Side-chain swaps in a nanobody against flounder cystatin-C

The target is cystatin-C from Paralichthys olivaceus: NLVGAPRDINISEAQDALDFAVAKHNSGTNDMFLRQVAEVVRVQRQVVSGNKYIITVKMAKTPCRKDRVVNEVCEIHKDPALAQPYECTFSVWSRPWIPDLQLVGEKC

The starting binder is a nanobody (VHH): QLQLVESGGGLVQAGGSLRLSCTASGSTYNAGWFRQGPGKEREFVAYIRWSDGSTYYADSVKGRFTISRDNAKNTLYLQMNSLKSEDTAVYYCAALARDPNFYTVWGKGTRVTVSS

Modelled complex:
């Protein structure tokens, strides 16, 4: 791989990266309600020092509050007017010699 | 709070084998083994990605050590074969916690001594 260009992969190869990015997204917004992935649009891997996962998803609102313990199923609103989806692209860096993940890009 | 407990360390003769275990108090993502020998810095040994099971090894242990994971038991393993005196170290497991802050947790370590 001369260029290290991103390549499309299956979400199953990057689920840890997506879960991490979604948690970081929710913790970083001022919204009182959690958002979840409504649709996976594209998943790419770029070989760098380790791997960079570039994940594009549609995020949509749930009725679940961030400041409460959720004891029930937390689903995205069925009504699109309440769900208010938007698209985000997350870049997550994974290095095998370090157990941490790092969010290195977030564009919503 | 996620806790990791290593076990399986001990004294073993060179050329022998030993299996380390690391039990987590909850689900984790990526996990690995690190070690610190006498007078040395902590170094990477082996790592497994949770999402696809990909494994990575330090050059010094390739072909001799095997990392594996049992999701049902929240347990990480390190099978160590063809042990050398240079493998003498305290072995630590480390894992990325799932909830809610995705922080890295380290175990307290288990000692492995390889005698000639």
């Amino acid at each position: 791989n001369l260029v290290g260009a991103p390549r499309d992969i299956n979400i199953s190869e990057a689920q840890d990266a997506l879960d991490f990015a979604v948690a970081k997204h929710n913790s970083g917004t001022n919204d009182m309600f959690l958002r979840q992935v409504a649709e996976v649009v594209r998943v790419q891997r770029q070989v760098v020092s380790g791997n960079k996962y570039i994940i594009t998803v549609k995020m949509a609102k749930t009725p679940c509050r961030k400041d409460r313990v959720v004891n029930e199923v937390c689903e995205i609103h069925k009504d699109p007017a309440l769900a208010q989806p938007y698209e985000c692209t997350f870049s997550v860096w994974s290095r095998p010699w370090i157990p941490d993940l790092q969010l290195v890009g977030e564009k919503c | 709070q996620l806790q990791l407990v290593e076990s399986g360390g001990g004294l073993v003769q060179a050329g022998g084998s030993l299996r380390l275990s690391c039990t987590a108090s909850g689900s984790t993502y990526n996990a690995g083994w690190f070690r610190q020998g006498p007078g040395k810095e902590r170094e990477f040994v082996a790592y497994i990605r949770w999402s696809d099971g990909s494994t990575y090894y330090a050059d010094s242990v390739k072909g001799r050590f095997t990392i594996s994971r049992d999701n049902a038991k929240n347990t990480l393993y390190l099978q160590m074969n063809s042990l050398k005196s240079e493998d003498t170290a305290v072995y630590y497991c480390a894992a990325l916690a799932r909830d809610p802050n995705f922080y890295t947790v380290w175990g307290k370590g288990t000692r492995v001594t390889v005698s000639s």

The target site spans a helix bearing acidic Glu13, Asp16 and Asp19 beside nonpolar Phe20, a strand surface around Tyr53, and a largely hydrophobic loop from Pro96 to Leu101. Numbering runs sequentially along each chain, following no antibody scheme. All structures and outcomes here are computed predictions, not measurements. Each design modifies the baseline, the best binder so far.

Design 1. The binder's swaps are aspartate 52 to tyrosine and serine 54 to threonine. The aspartate sits near the like charge of target Glu13, and the serine has no steady partner. Compared with the baseline, the pair produces far looser predicted binding and is discarded. No reliable complex emerges to explain why.

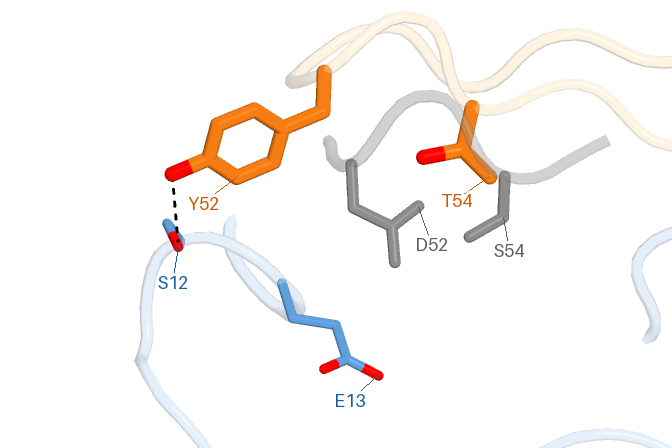
Aspartate 52 to tyrosine and serine 54 to threonine, with old side chains gray, new ones orange, and target Ser12 and Glu13 blue. Here and below, any dashes link polar atoms that lie close in one sampled model; a bond that most other predictions lack is treated as absent in the text.

Design 2. Aspartate 52 to tyrosine is paired with asparagine 30 to histidine. The asparagine hydrogen-bonds to target Asp16. With these swaps, modelled binding gets far worse, and the baseline stands. The binder's placement is too uncertain to assign a cause.

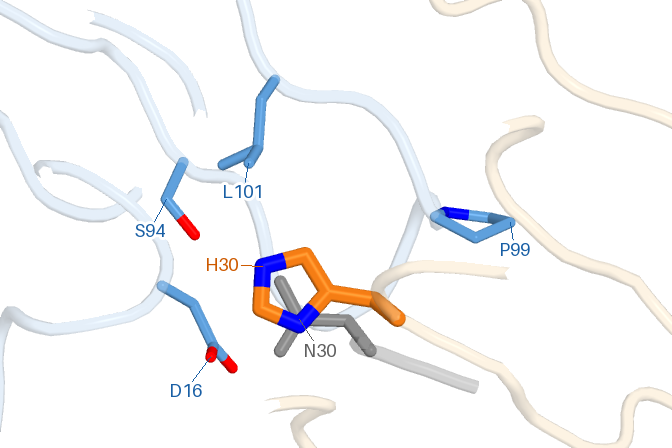
Asparagine 30 to histidine, with target Asp16 and Leu101.

Design 3. Asparagine 30 to leucine accompanies swaps of tyrosine 47, tyrosine 56 and phenylalanine 102 to methionine. On the target, the asparagine touches Asp16, both tyrosines touch Pro96, and the phenylalanine covers Asp19, Phe20 and Ala23. This variant is dropped, as it is predicted to bind far worse. Its pose is unreliable, though losing three aromatic rings plausibly costs packing.

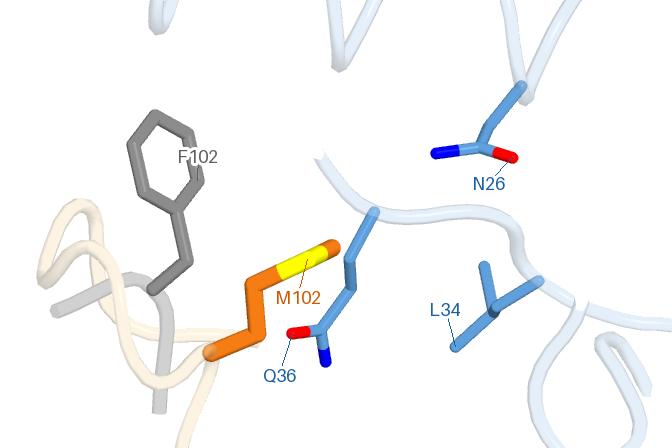
Phenylalanine 102 to methionine, binders superimposed, with target Asn26, Leu34 and Gln36.

Design 4. The swaps are tyrosine 29 to histidine, arginine 49 to lysine, phenylalanine 102 to tyrosine and threonine 104 to leucine. The first three residues meet the target helix, and the threonine meets target Pro99 and Asp100. In the prediction, the set appears to compromise binding severely and is discarded. No trustworthy contacts identify a culprit.

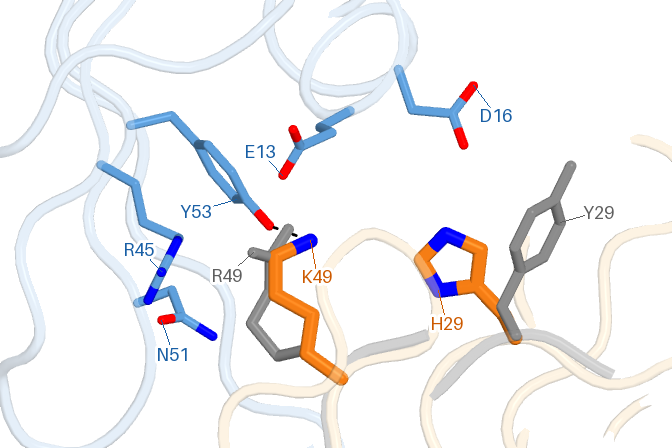
Arginine 49 to lysine and tyrosine 29 to histidine, binders superimposed, with target Asp16 and Tyr53.

Design 5. Tyrosine 47 to methionine joins aspartate 52 to tyrosine. The old tyrosine rests on target Pro96 and Pro99, and the aspartate neighbors Glu13. Predicted association is strongly favored over the baseline, and both swaps carry forward. Binder Met47 keeps both proline contacts, while Tyr52 lies against target Ser12 and Glu13, probably replacing repulsion with packing. Each swap fares badly in earlier combinations, so neither earns sole credit.

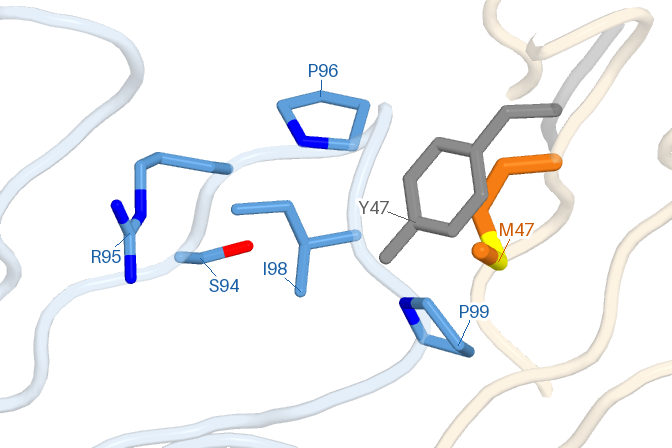
Tyrosine 47 to methionine, with target Pro96 and Pro99.

Design 6. The swaps are arginine 98 to lysine and threonine 104 to serine. The arginine now forms salt bridges with target Asp16 and Asp19, and the threonine rests on Pro99. The pair produces looser computed binding than the baseline and is dropped. Binder Lys98 only grazes target Asp19, and binder Ser104 trades packing for a hydrogen bond to target Asp100. The lost salt bridges are a likely cause.

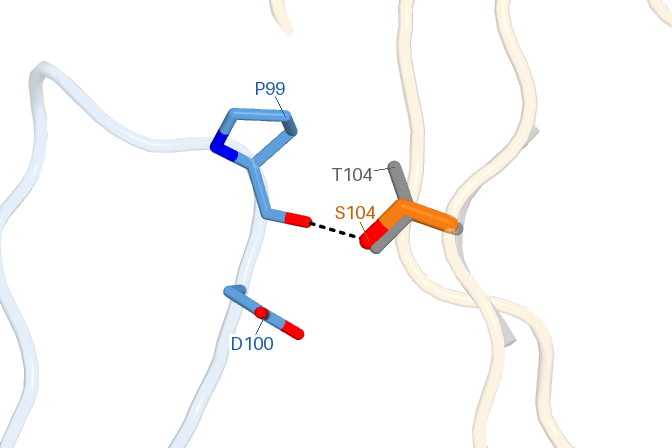
Threonine 104 to serine, with target Pro99 and Asp100.

Design 7. This combines tyrosine 29 to leucine, arginine 49 to glutamate, serine 54 to threonine and tyrosine 103 to lysine. The first residue touches target Asp19, Phe20 and Leu101, the second hydrogen-bonds to Tyr53 and Ser94, and the others lack steady partners. Predicted binding stays about where it was, so the baseline stands. Binder Leu29 meets target Asp16 and Phe20, and the glutamate keeps a bond to Tyr53. New hydrogen bonds elsewhere may offset lost packing.

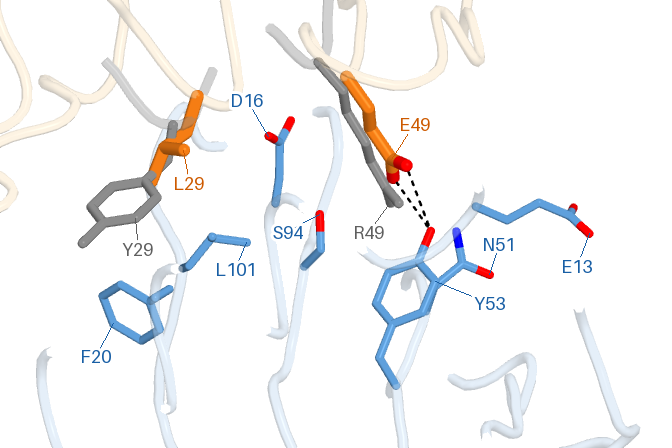
Tyrosine 29 to leucine and arginine 49 to glutamate, with target Phe20 and Tyr53.

Design 8. Tyrosine 29 to leucine, arginine 49 to glutamate and serine 54 to threonine return, now with asparagine 30 to histidine. The asparagine only brushes target Asp100 and Leu101. This variant is kept, as it is predicted to bind better. Binder His30 packs against target Asp16 and Leu101, which may explain the gain over design 7, although binder Tyr103 is also retained. Design 2 suggests that any benefit from histidine depends on context.

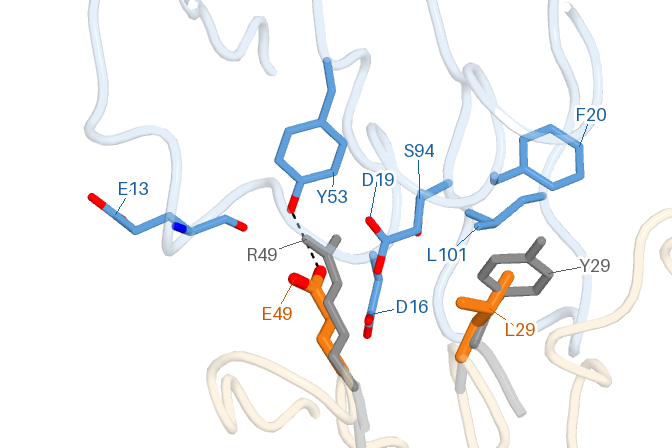
Tyrosine 29 to leucine and arginine 49 to glutamate, with target Asp16, Phe20 and Tyr53.

Design 9. The swaps are leucine 29 to tyrosine, histidine 30 to glutamate, methionine 47 to tyrosine and tyrosine 52 to aspartate. The methionine touches target Pro96, and the others touch the helix. In the model, the set appears to weaken binding greatly and is discarded. No dependable pose results, but added carboxylates may be repelled by the acidic helix.

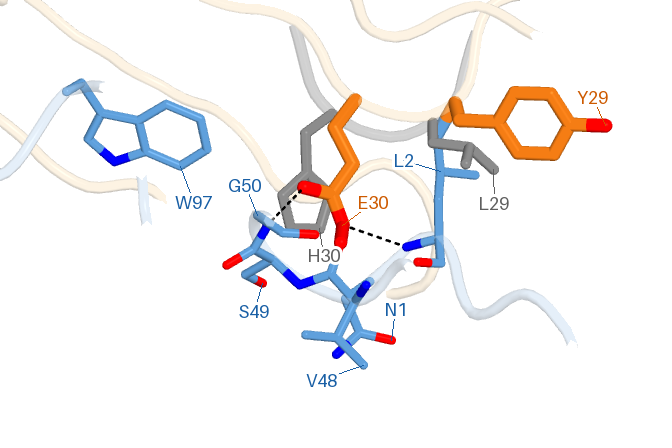
Histidine 30 to glutamate and leucine 29 to tyrosine, binders superimposed, with target Val48 and Trp97.

Design 10. Leucine 29 to tyrosine comes with histidine 30 to glutamine. Between them, the old residues touch target Asp16, Phe20 and Leu101. Predicted association is slightly favored, making this the new baseline. Binder Tyr29 spans target Asp16, Asp19, Phe20 and Leu101, while the glutamine touches Leu101 and hydrogen-bonds to the Asp100 backbone. Either could supply the small gain.

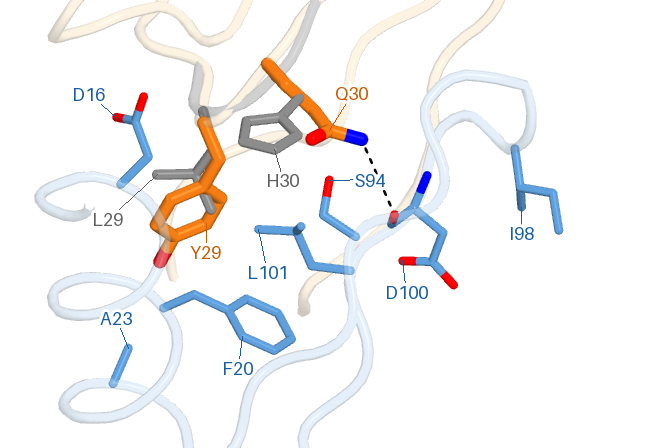
Leucine 29 to tyrosine and histidine 30 to glutamine, with target Phe20, Asp100 and Leu101.

Design 11. The swaps are glutamine 30 to arginine, tryptophan 50 to histidine, tyrosine 56 to valine and leucine 96 to phenylalanine. The old residues' target partners include Asp100, Asp16, Asn51 and Phe20, respectively. The set produces looser predicted binding than the baseline and is dropped. Binder Arg30 adds hydrogen bonds along the target loop, but the binder loses bonds to target Asn51 and Tyr53 and a salt bridge to Asp16. These losses, with binder Glu49 now near that aspartate, probably outweigh the gains.

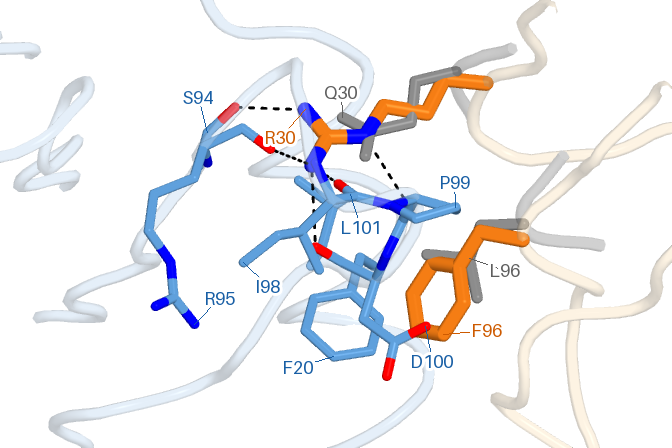
Glutamine 30 to arginine and leucine 96 to phenylalanine, with target Phe20, Pro99 and Asp100.

Design 12. Threonine 54 to aspartate accompanies leucine 96 to asparagine. The threonine has no steady partner, while the leucine lies against target Phe20, Asp100 and Leu101. Here modelled binding gets far worse, and the baseline stands. The pose is uncertain, but a polar amide probably suits this largely nonpolar patch poorly.

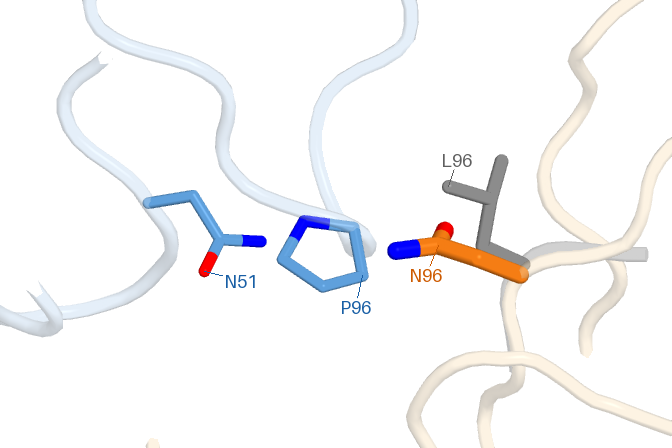
Leucine 96 to asparagine, binders superimposed, with target Asn51 and Pro96.

Design 13. Methionine 47 to tyrosine joins arginine 98 to lysine. The methionine touches target Pro96, and the arginine bridges Asp16 and Asp19. This variant is dropped, as it is expected to bind far worse. The tyrosine still touches Pro96, but the lysine pairs only with Asp19, perhaps because it lacks arginine's broad charged group. The contacts do not fully explain so large a loss.

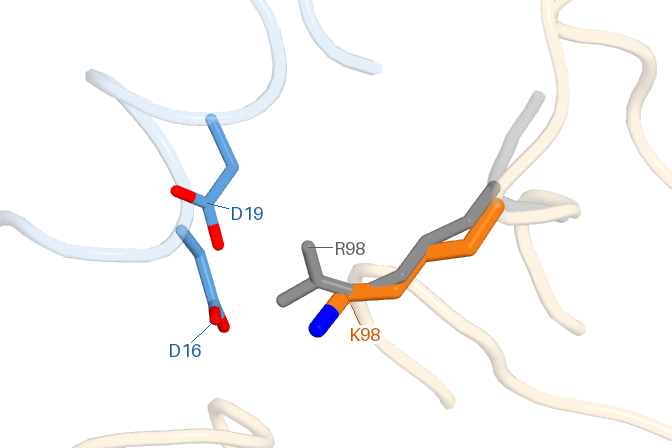
Arginine 98 to lysine, with target Asp16 and Asp19.

Design 14. The swaps are tyrosine 29 to phenylalanine and tyrosine 52 to aspartate. The first ring spans the target's helix and Leu101, and the second covers Ser12 and Glu13. As computed, the pair appears to compromise binding severely and is discarded. No reliable complex forms, though renewed repulsion from target Glu13 may contribute.

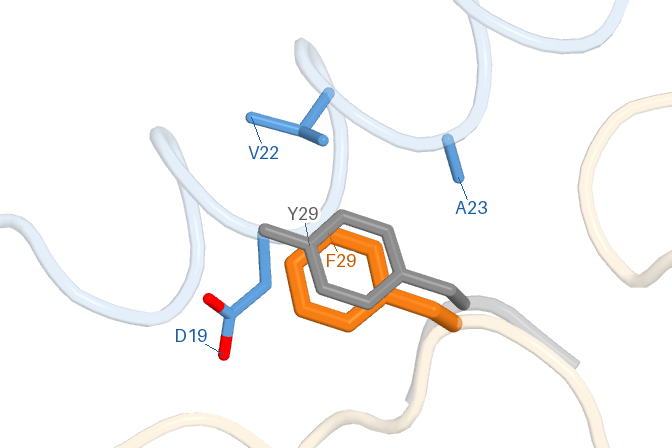
Tyrosine 29 to phenylalanine, binders superimposed, with target Asp19, Val22 and Ala23.

Design 15. This combines methionine 47 to serine, glutamate 49 to valine, tyrosine 52 to arginine and tyrosine 56 to tryptophan. The old residues' target partners include Pro96, Tyr53, Glu13 and Asn51, respectively. Predicted association is strongly disfavored relative to the baseline, which stands. Without a credible pose, the cause is unresolved.

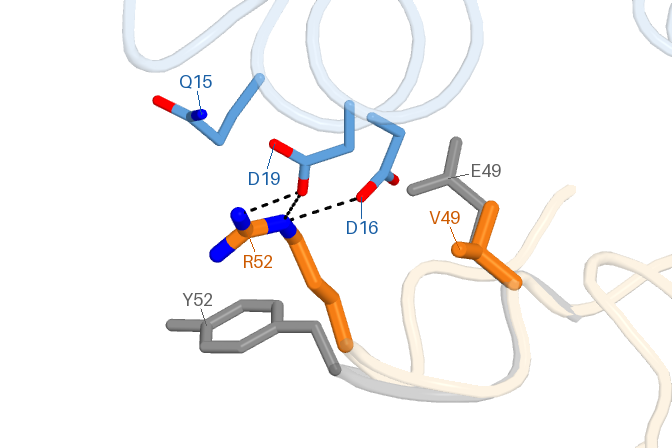
Tyrosine 52 to arginine and glutamate 49 to valine, binders superimposed, with target Gln15, Asp16 and Asp19.

The best binder is design 10, predicted to bind far better than the start: QLQLVESGGGLVQAGGSLRLSCTASGSTYQAGWFRQGPGKEREFVAMIEWSYGTTYYADSVKGRFTISRDNAKNTLYLQMNSLKSEDTAVYYCAALARDPNFYTVWGKGTRVTVSS

It carries forward Gln30, Met47, Glu49, Tyr52 and Thr54.

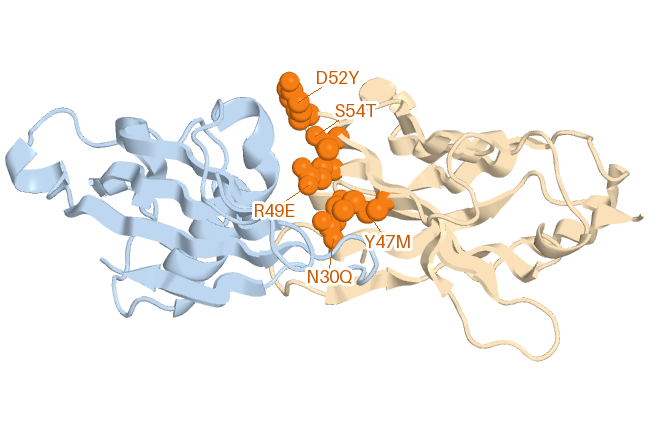
The final complex, with target pale blue, binder pale orange, and side chains that differ from the start as orange spheres.

The predictions favor a binder that engages both helix and loop. At the helix, they favor binder Arg98 pairing with target Asp16 and Asp19, binder Tyr52 covering target Ser12 and Glu13, and bulky binder side chains (Tyr29, Leu96 and Phe102) around target Phe20. At the loop, they favor flexible, nonpolar Met47 in the binder, with aromatic Phe34, Phe44, Tyr56 and Trp106, against the target's prolines and Trp97. Binder position 30 suits glutamine or histidine reaching target Leu101, at least alongside binder Met47 and Tyr52, while position 49 accepts either arginine or glutamate as a hydrogen-bond partner for target Tyr53.

The predictions disfavor binders with lysine at 98, a polar side chain at 96, or a return to Asp52 or Tyr47. Every swap is tested in combination, so these preferences remain inferences.